Redesigning a nanobody against Mediator subunit 20

The surface this nanobody covers on Mediator of RNA polymerase II transcription subunit 20 brings together a helix, parts of nearby strands and a loop. It offers a mixture of aromatic, aliphatic, polar and charged side chains.

Target sequence: MLTRKLELLGAEKQGTFCVDCETYHTAASTMSNQGQTGKLMYVMHNSEYPLSCFALFENGPCLIADTYFDTLMVKLKGFFQNAKANKIESRGTRYQYCDFLVKVGTVTMGPSARGISVEVRNPL

Starting nanobody: QLQLVESGGGLVQAGGSMRLSCAASGSISNYAYGWHRQAPGKQRELVAAILYDLPLYDDSVKGRFTISRDNTKNTVYLQMNSLKVEDTAVYYCARLSSYPDEDDYWGQGTQVTVSS

Predicted complex (target, then binder):
Amino acid sequence: MLTRKLELLGAEKQGTFCVDCETYHTAASTMSNQGQTGKLMYVMHNSEYPLSCFALFENGPCLIADTYFDTLMVKLKGFFQNAKANKIESRGTRYQYCDFLVKVGTVTMGPSARGISVEVRNPL
Amino acid sequence: QLQLVESGGGLVQAGGSMRLSCAASGSISNYAYGWHRQAPGKQRELVAAILYDLPLYDDSVKGRFTISRDNTKNTVYLQMNSLKVEDTAVYYCARLSSYPDEDDYWGQGTQVTVSS
Repeated sequence: MLTRKLELLGAEKQGTFCVDCETYHTAASTMSNQGQTGKLMYVMHNSEYPLSCFALFENGPCLIADTYFDTLMVKLKGFFQNAKANKIESRGTRYQYCDFLVKVGTVTMGPSARGISVEVRNPL
Repeated sequence: QLQLVESGGGLVQAGGSMRLSCAASGSISNYAYGWHRQAPGKQRELVAAILYDLPLYDDSVKGRFTISRDNTKNTVYLQMNSLKVEDTAVYYCARLSSYPDEDDYWGQGTQVTVSS
């Protein structure tokens, strides 16, 4: 179990994290000659940046917005439809190990466990 | 106080083209803008929006209408091609607020009439 191994190595628990991602179909656009289907848009929230919302457009811009972006999405909902029945979520524990920040999370889609996420970062 | 002024409406034959302009009294950078329309006896509907640099379209106008903006002129545009009689409406420009307790800003509207 990866969290157990980290703790045996002396990694120190620093708290929890949650990142979620909702996937939407957008309306078809003139940016593609191949399809009548919309491009995907990903809307993400990260518990470590609670005042921000992140939107990534397939073959388009990545936007950083405040948490009120969800209000704008309601006004635009006629242009967006959920592409998946459930959002994808990674939820887990943050560790400090030496100079590294390590995040280990369980990836779920609704009730279905899909895998493990590991992020390793050296902030220095 | 932000003001939005639409222009460019009028009478056009079906199959024709028209460009609407929405001039803002201040910077349009970092805001979402939408073109709405209201036909007689119908609810006002959003037909196109520009979210920063991303244009979005209702299915009814996709491939015929193009929303764009010029940040140096503080103007949002709607290019309308292949116009149909059912496109006849008053067209409104709006700056869409992302804050739940802040109203959107609306222009006065410009009439578009498509004759058969």

All structures and binding effects here are computed, so experiments might tell a different story. Residues are numbered sequentially along each chain, without an antibody numbering scheme. Every mutation is in the nanobody, whose binding loops are CDR1, CDR2 and CDR3. Each variant is compared with the parent sequence, meaning the best design so far.

1. The starting nanobody has no reliable docking position, so its contacts are unknown. What happens when p.Tyr52Asn and p.Leu56Asn put two small amides into CDR2? Prediction: The variant ranks lower and is dropped. It also lacks a dependable pose, leaving no contacts to explain the difference.

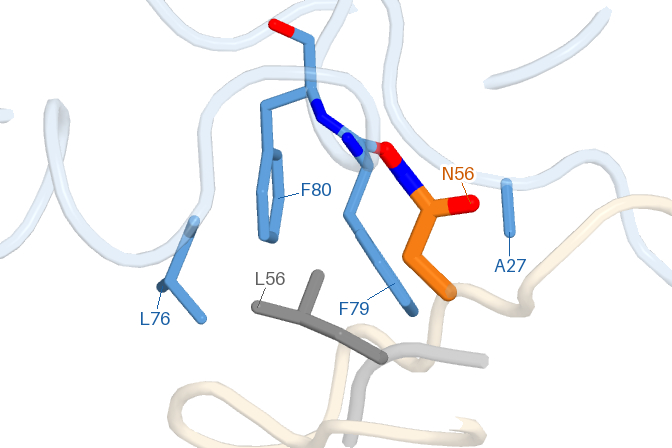
The site of p.Leu56Asn, with the old side chain in gray, the new one in orange, and target residues, including Leu76, Phe79 and Phe80, in blue. These views use one predicted model apiece and draw its polar contacts as dashes; a bond that most other predictions lack is treated as absent in the text.

2. With still no contacts to go on, how do p.Pro55Phe and p.Tyr57Arg in CDR2 fare? Prediction: This pair ranks higher and is carried forward. A defined pose appears, with backbone-to-backbone hydrogen bonds from Phe55 to target Met31 and from Arg57 to target Ser29. Removing proline, which restricts the backbone and lacks an amide hydrogen, may help this strand-like pairing, though neither mutation is tested alone.

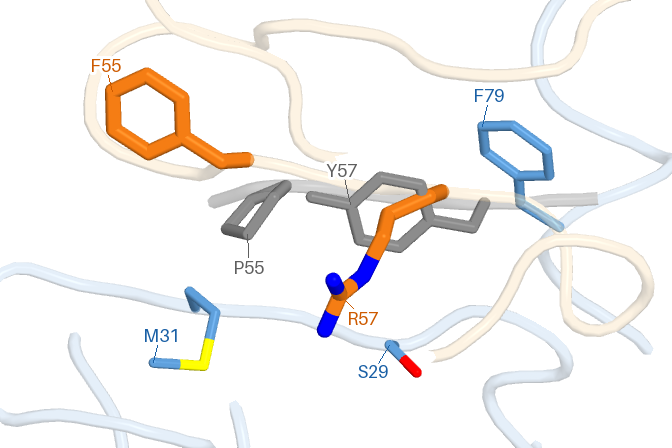
Mutations p.Pro55Phe and p.Tyr57Arg with target Ser29, Met31 and Phe79.

3. Asp58 in CDR2 rests against target Phe79, and Pro100 in CDR3 against target Tyr68. Do p.Asp58Ile and p.Pro100Val suit these aromatic neighbors? Prediction: Together they rank lower. The nanobody no longer settles into a clear position, so the cause cannot be traced to either site.

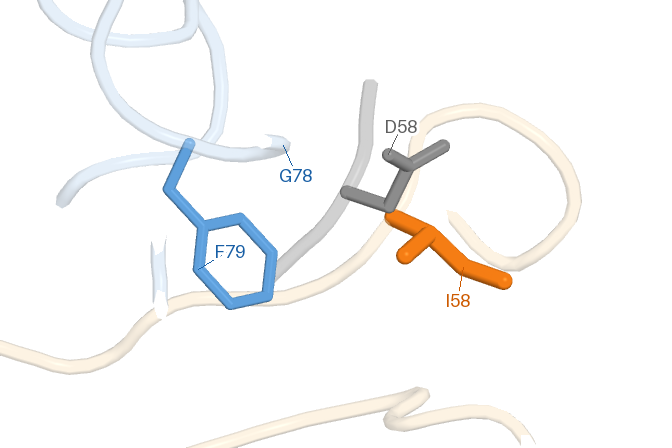
Mutation p.Asp58Ile beside target Gly78 and Phe79.

4. Phe55 pairs with the backbone of target Met31, while Ser97 in CDR3 has a backbone hydrogen bond to target Lys75. What follows from p.Phe55Val and p.Ser97Glu? Prediction: The result ranks far lower, with no trustworthy pose. Both new residues can still make backbone bonds, so the lost ring, the added charge or altered loop shape may be responsible.

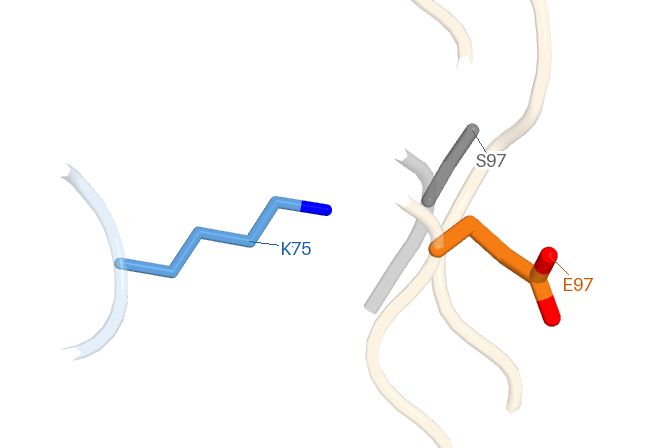
Mutation p.Ser97Glu with target Lys75.

5. Arg57 bonds to the backbone of target Ser29. Ser98 in CDR3 touches target Tyr68 and Leu72 and has a backbone hydrogen bond to Thr71. What do p.Arg57Tyr and p.Ser98Glu change? Prediction: The variant ranks about level, and the parent sequence stays. Tyr57 only grazes the target, and binder Leu54 leaves target Thr30. Glu98 keeps the Thr71 and Leu72 contacts but sits near target Asp66, another negative charge. These apparent drawbacks do not explain the unchanged rank.

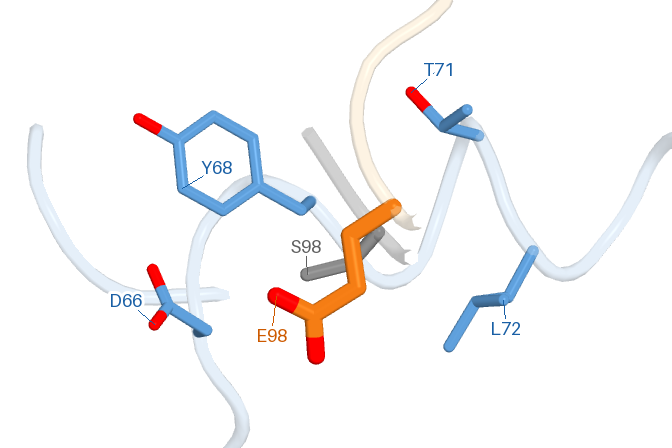
Mutation p.Ser98Glu among target Asp66, Tyr68, Thr71 and Leu72.

6. Next to Phe55 and its bond to target Met31, Leu56 nestles against target Thr30, Phe79 and Phe80. How does the design respond to p.Phe55Ser and p.Leu56Ile? Prediction: It ranks far lower and its placement becomes uncertain. Serine removes an aromatic ring, and isoleucine branches closer to the backbone than leucine; either could disturb the fit of CDR2.

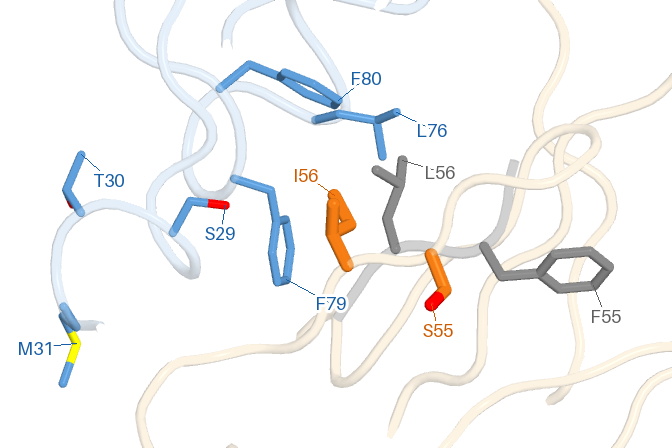
Mutations p.Phe55Ser and p.Leu56Ile with target Thr30, Met31, Phe79 and Phe80.

7. Ala49 in CDR2 lightly brushes target Leu76 and Phe79, and Pro100 meets target Tyr68. Where do p.Ala49Asp and p.Pro100Gly leave the design? Prediction: Far lower in rank, without a reliable pose. A carboxylate beside hydrophobic residues could be costly, as could a more flexible CDR3, but the two effects cannot be separated.

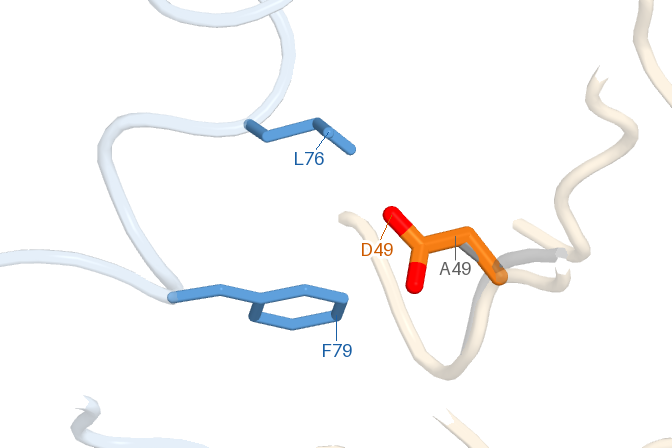
Mutation p.Ala49Asp, overlaid on the pose of the parent sequence, with target Leu76 and Phe79.

8. Leu96 in CDR3 only just reaches target Leu72 and Lys75. What does p.Leu96Phe do on its own? Prediction: It ranks higher and joins the parent sequence. Phe96 lies against target Lys75 and Leu76, suggesting that the larger ring fills space along the helix. Elsewhere, binder Leu51 gains target Phe80, and binder Tyr52 gains target Leu72 and a hydrogen bond to Asp66, while binder Leu54 and Tyr99 give up some contacts.

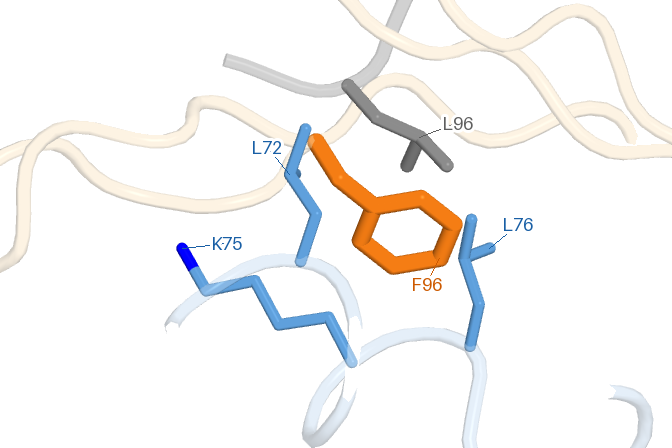
Mutation p.Leu96Phe with target Leu72, Lys75 and Leu76.

9. Asp104 in CDR3 lies against target Lys75 and forms a salt bridge with it. What is the effect of p.Asp104Lys? Prediction: The variant ranks far lower, and no clear docking position remains. Repulsion between the new lysine and target Lys75 is a likely cause.

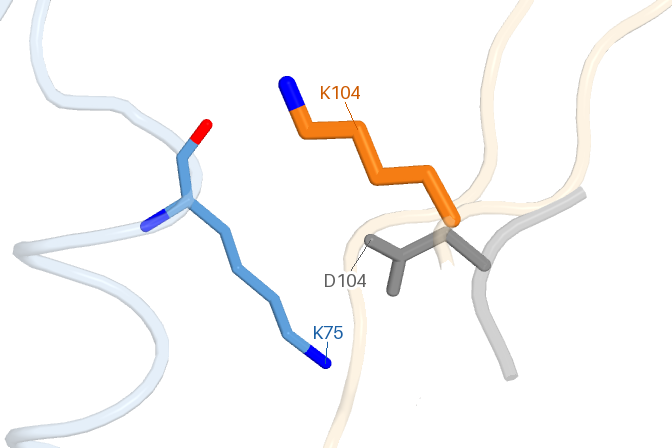
Mutation p.Asp104Lys, superimposed on the pose of the parent sequence, with target Lys75.

10. Leu56 contacts target Thr30, Phe79 and Phe80, and Phe96 contacts target Lys75 and Leu76. How do p.Leu56Val and p.Phe96Asn compare? Prediction: They rank far lower, leaving the complex poorly defined. Both side chains shrink and one turns polar, which probably weakens hydrophobic packing at one or both sites.

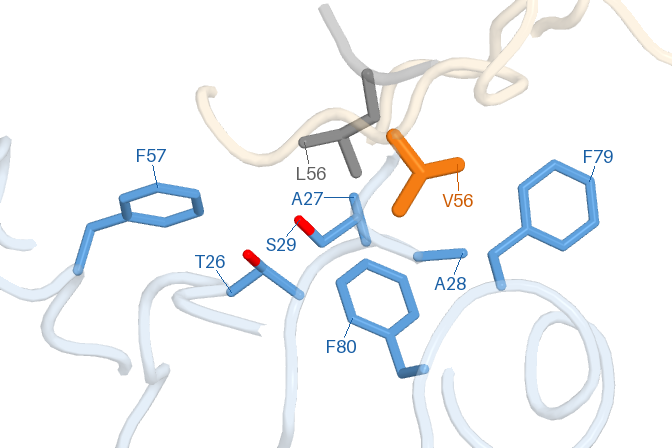
Mutation p.Leu56Val with target residues including Ala28, Phe57, Phe79 and Phe80.

11. Leu51 in CDR2 sits among target Phe69, Leu72 and Phe80. Does p.Leu51Tyr suit this spot? Prediction: The tyrosine variant ranks lower. Tyr51 keeps target Phe69 and Leu72 and trades Phe80 for Leu63, but binder Tyr52 loses target Ala65, Phe69 and its hydrogen bond to Asp66. The larger residue seems to displace its neighbor.

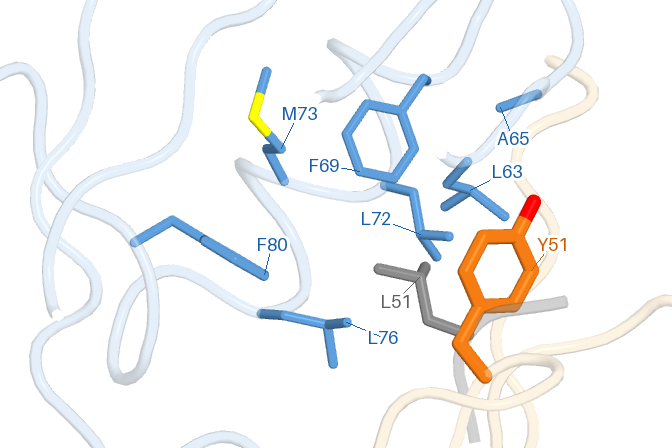
Mutation p.Leu51Tyr amid target Leu63, Phe69, Leu72 and Phe80.

12. Asp58 touches target Phe79. Ser98 now hydrogen-bonds to target Asp66, besides contacting Tyr68, Thr71 and Leu72. What comes of p.Asp58Gly and p.Ser98Tyr? Prediction: This combination ranks lower. Gly58 scarcely reaches Phe79, and Tyr98 keeps only Thr71 and Leu72. Despite small gains elsewhere, binder Leu46 and Leu51 lose packing and Tyr52 loses its bond to target Asp66, so the cost may be spread across the interface.

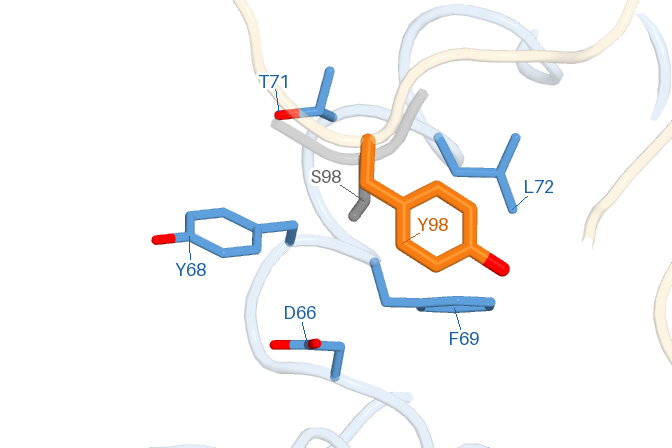
Mutation p.Ser98Tyr with target Asp66, Tyr68, Thr71 and Leu72.

13. Ser97 has its backbone bond to target Lys75, and Ser98 engages target Asp66, Tyr68, Thr71 and Leu72. What about p.Ser97Gly with p.Ser98Lys? Prediction: The variant ranks higher, and both mutations are kept. Gly97 makes little contact, while Lys98 retains Tyr68 and the backbone bond to Thr71. Ala32 in CDR1 gains packing and a backbone hydrogen bond with target Tyr68, and binder Tyr52 bonds to the backbone of target Phe69. Some hydrophobic contacts disappear, so the benefit may come from reseating the nanobody on the helix.

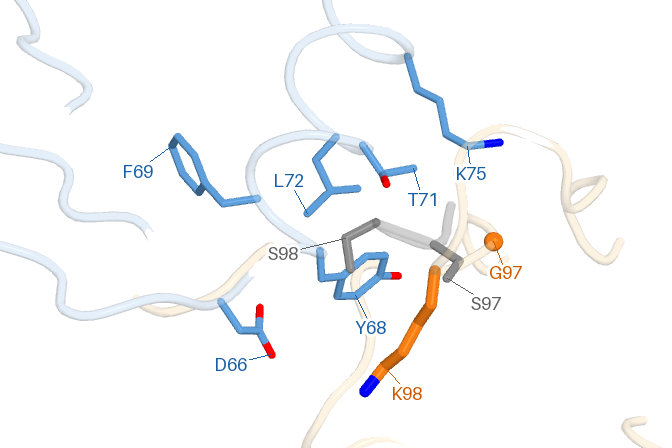
Mutations p.Ser97Gly and p.Ser98Lys with target Asp66, Tyr68, Thr71 and Lys75.

14. Asp104 still forms its salt bridge with target Lys75. How does p.Asp104Ala fare? Prediction: The rank is essentially unchanged, and the parent sequence keeps aspartate. Ala104 has no consistent target contact. The bridge therefore seems dispensable here, which suggests that the earlier lysine suffers mainly from its positive charge or bulk.

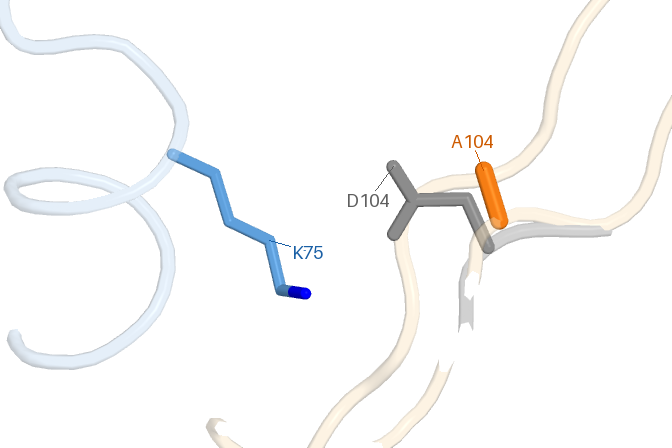
Mutation p.Asp104Ala with target Lys75.

15. In CDR2, Asp53 skims target Met31, Ser32, Asn33 and Leu63, and Arg57 now only brushes target Ser29, Met31 and Phe79. What do p.Asp53Ile and p.Arg57Phe bring? Prediction: A higher rank, so both are adopted. Ile53 pairs backbone to backbone with target Asn33 and rests against Asn33 and Pro61, while Phe57 makes a backbone hydrogen bond to target Ser29. Longer pairing with the target loop plausibly helps, though the credit cannot be divided.

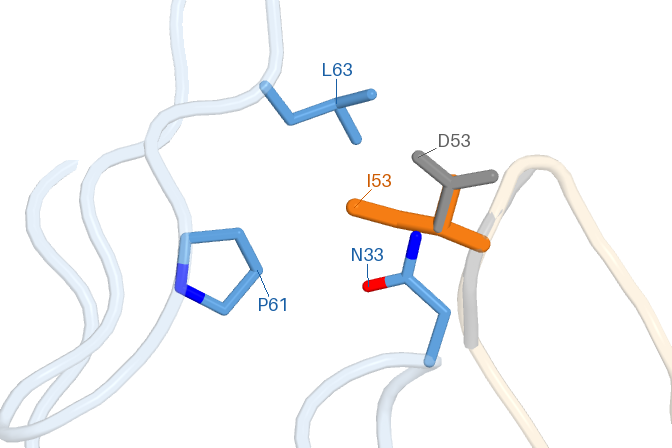
Mutation p.Asp53Ile with target Asn33, Pro61 and Leu63.

16. Tyr31 in CDR1 has a glancing contact with target Tyr68, and Leu56 remains against target Thr30, Phe79 and Phe80. What results from p.Tyr31Thr and p.Leu56Trp? Prediction: The variant ranks far lower. Thr31 meets Tyr68, and Trp56 reaches target Ala28, Leu76, Phe79 and Phe80. However, binder Ile53 now pairs with target Met31 and binder Phe55 with target Ser29, while binder Leu51 and Tyr52 lose contacts. The bulky tryptophan may push the backbone pairing out of register, although it is not tested alone.

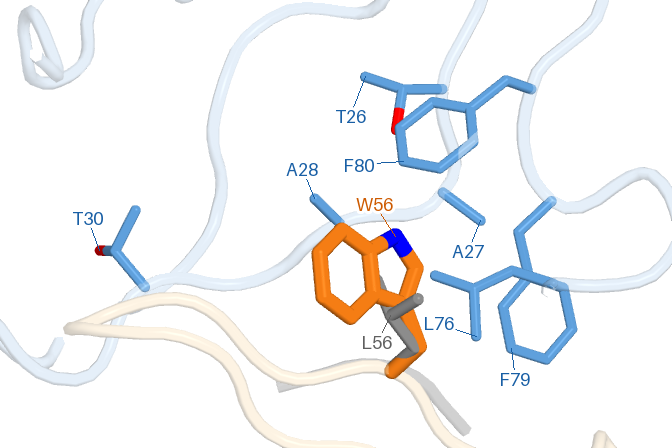
Mutation p.Leu56Trp with target Ala28, Thr30, Leu76, Phe79 and Phe80.

The best design is variant 15, which ranks far higher than the start and has a confidently predicted interface. Relative to the start, it carries p.Asp53Ile, p.Pro55Phe, p.Tyr57Phe, p.Leu96Phe, p.Ser97Gly and p.Ser98Lys.

Final nanobody: QLQLVESGGGLVQAGGSMRLSCAASGSISNYAYGWHRQAPGKQRELVAAILYILFLFDDSVKGRFTISRDNTKNTVYLQMNSLKVEDTAVYYCARFGKYPDEDDYWGQGTQVTVSS

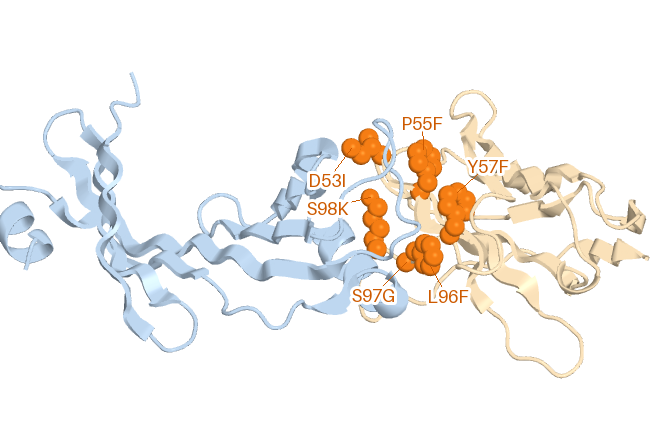
The whole final complex, with the target in pale blue, the nanobody in pale orange and side chains that differ from the start as orange spheres.

Against this target, the predictions favor a CDR2 that runs alongside the target loop, with backbone bonds from binder Ile53, Phe55 and Phe57 to target Asn33, Met31 and Ser29. Hydrophobic residues fill these positions in the best design, though position 57 appears tolerant. Between them, binder Leu54 and Leu56 meet target phenylalanines. Leucine is preferred to tyrosine at binder position 51, where it seems to leave Tyr52 room to pack and to hydrogen-bond with target Asp66.

Along the target helix, the clearest gain is an aromatic ring at binder position 96, against target Leu72, Lys75 and Leu76. Binder Gly97 and Lys98 are favored as a pair, with Ala32 lying against target Tyr68. Binder position 104 accepts aspartate or alanine, but the predictions argue against lysine there, facing target Lys75. They also counsel against replacing binder Phe55, Leu56, Asp58 or Pro100, or putting a negative charge at position 49, although those warnings all come from paired mutations.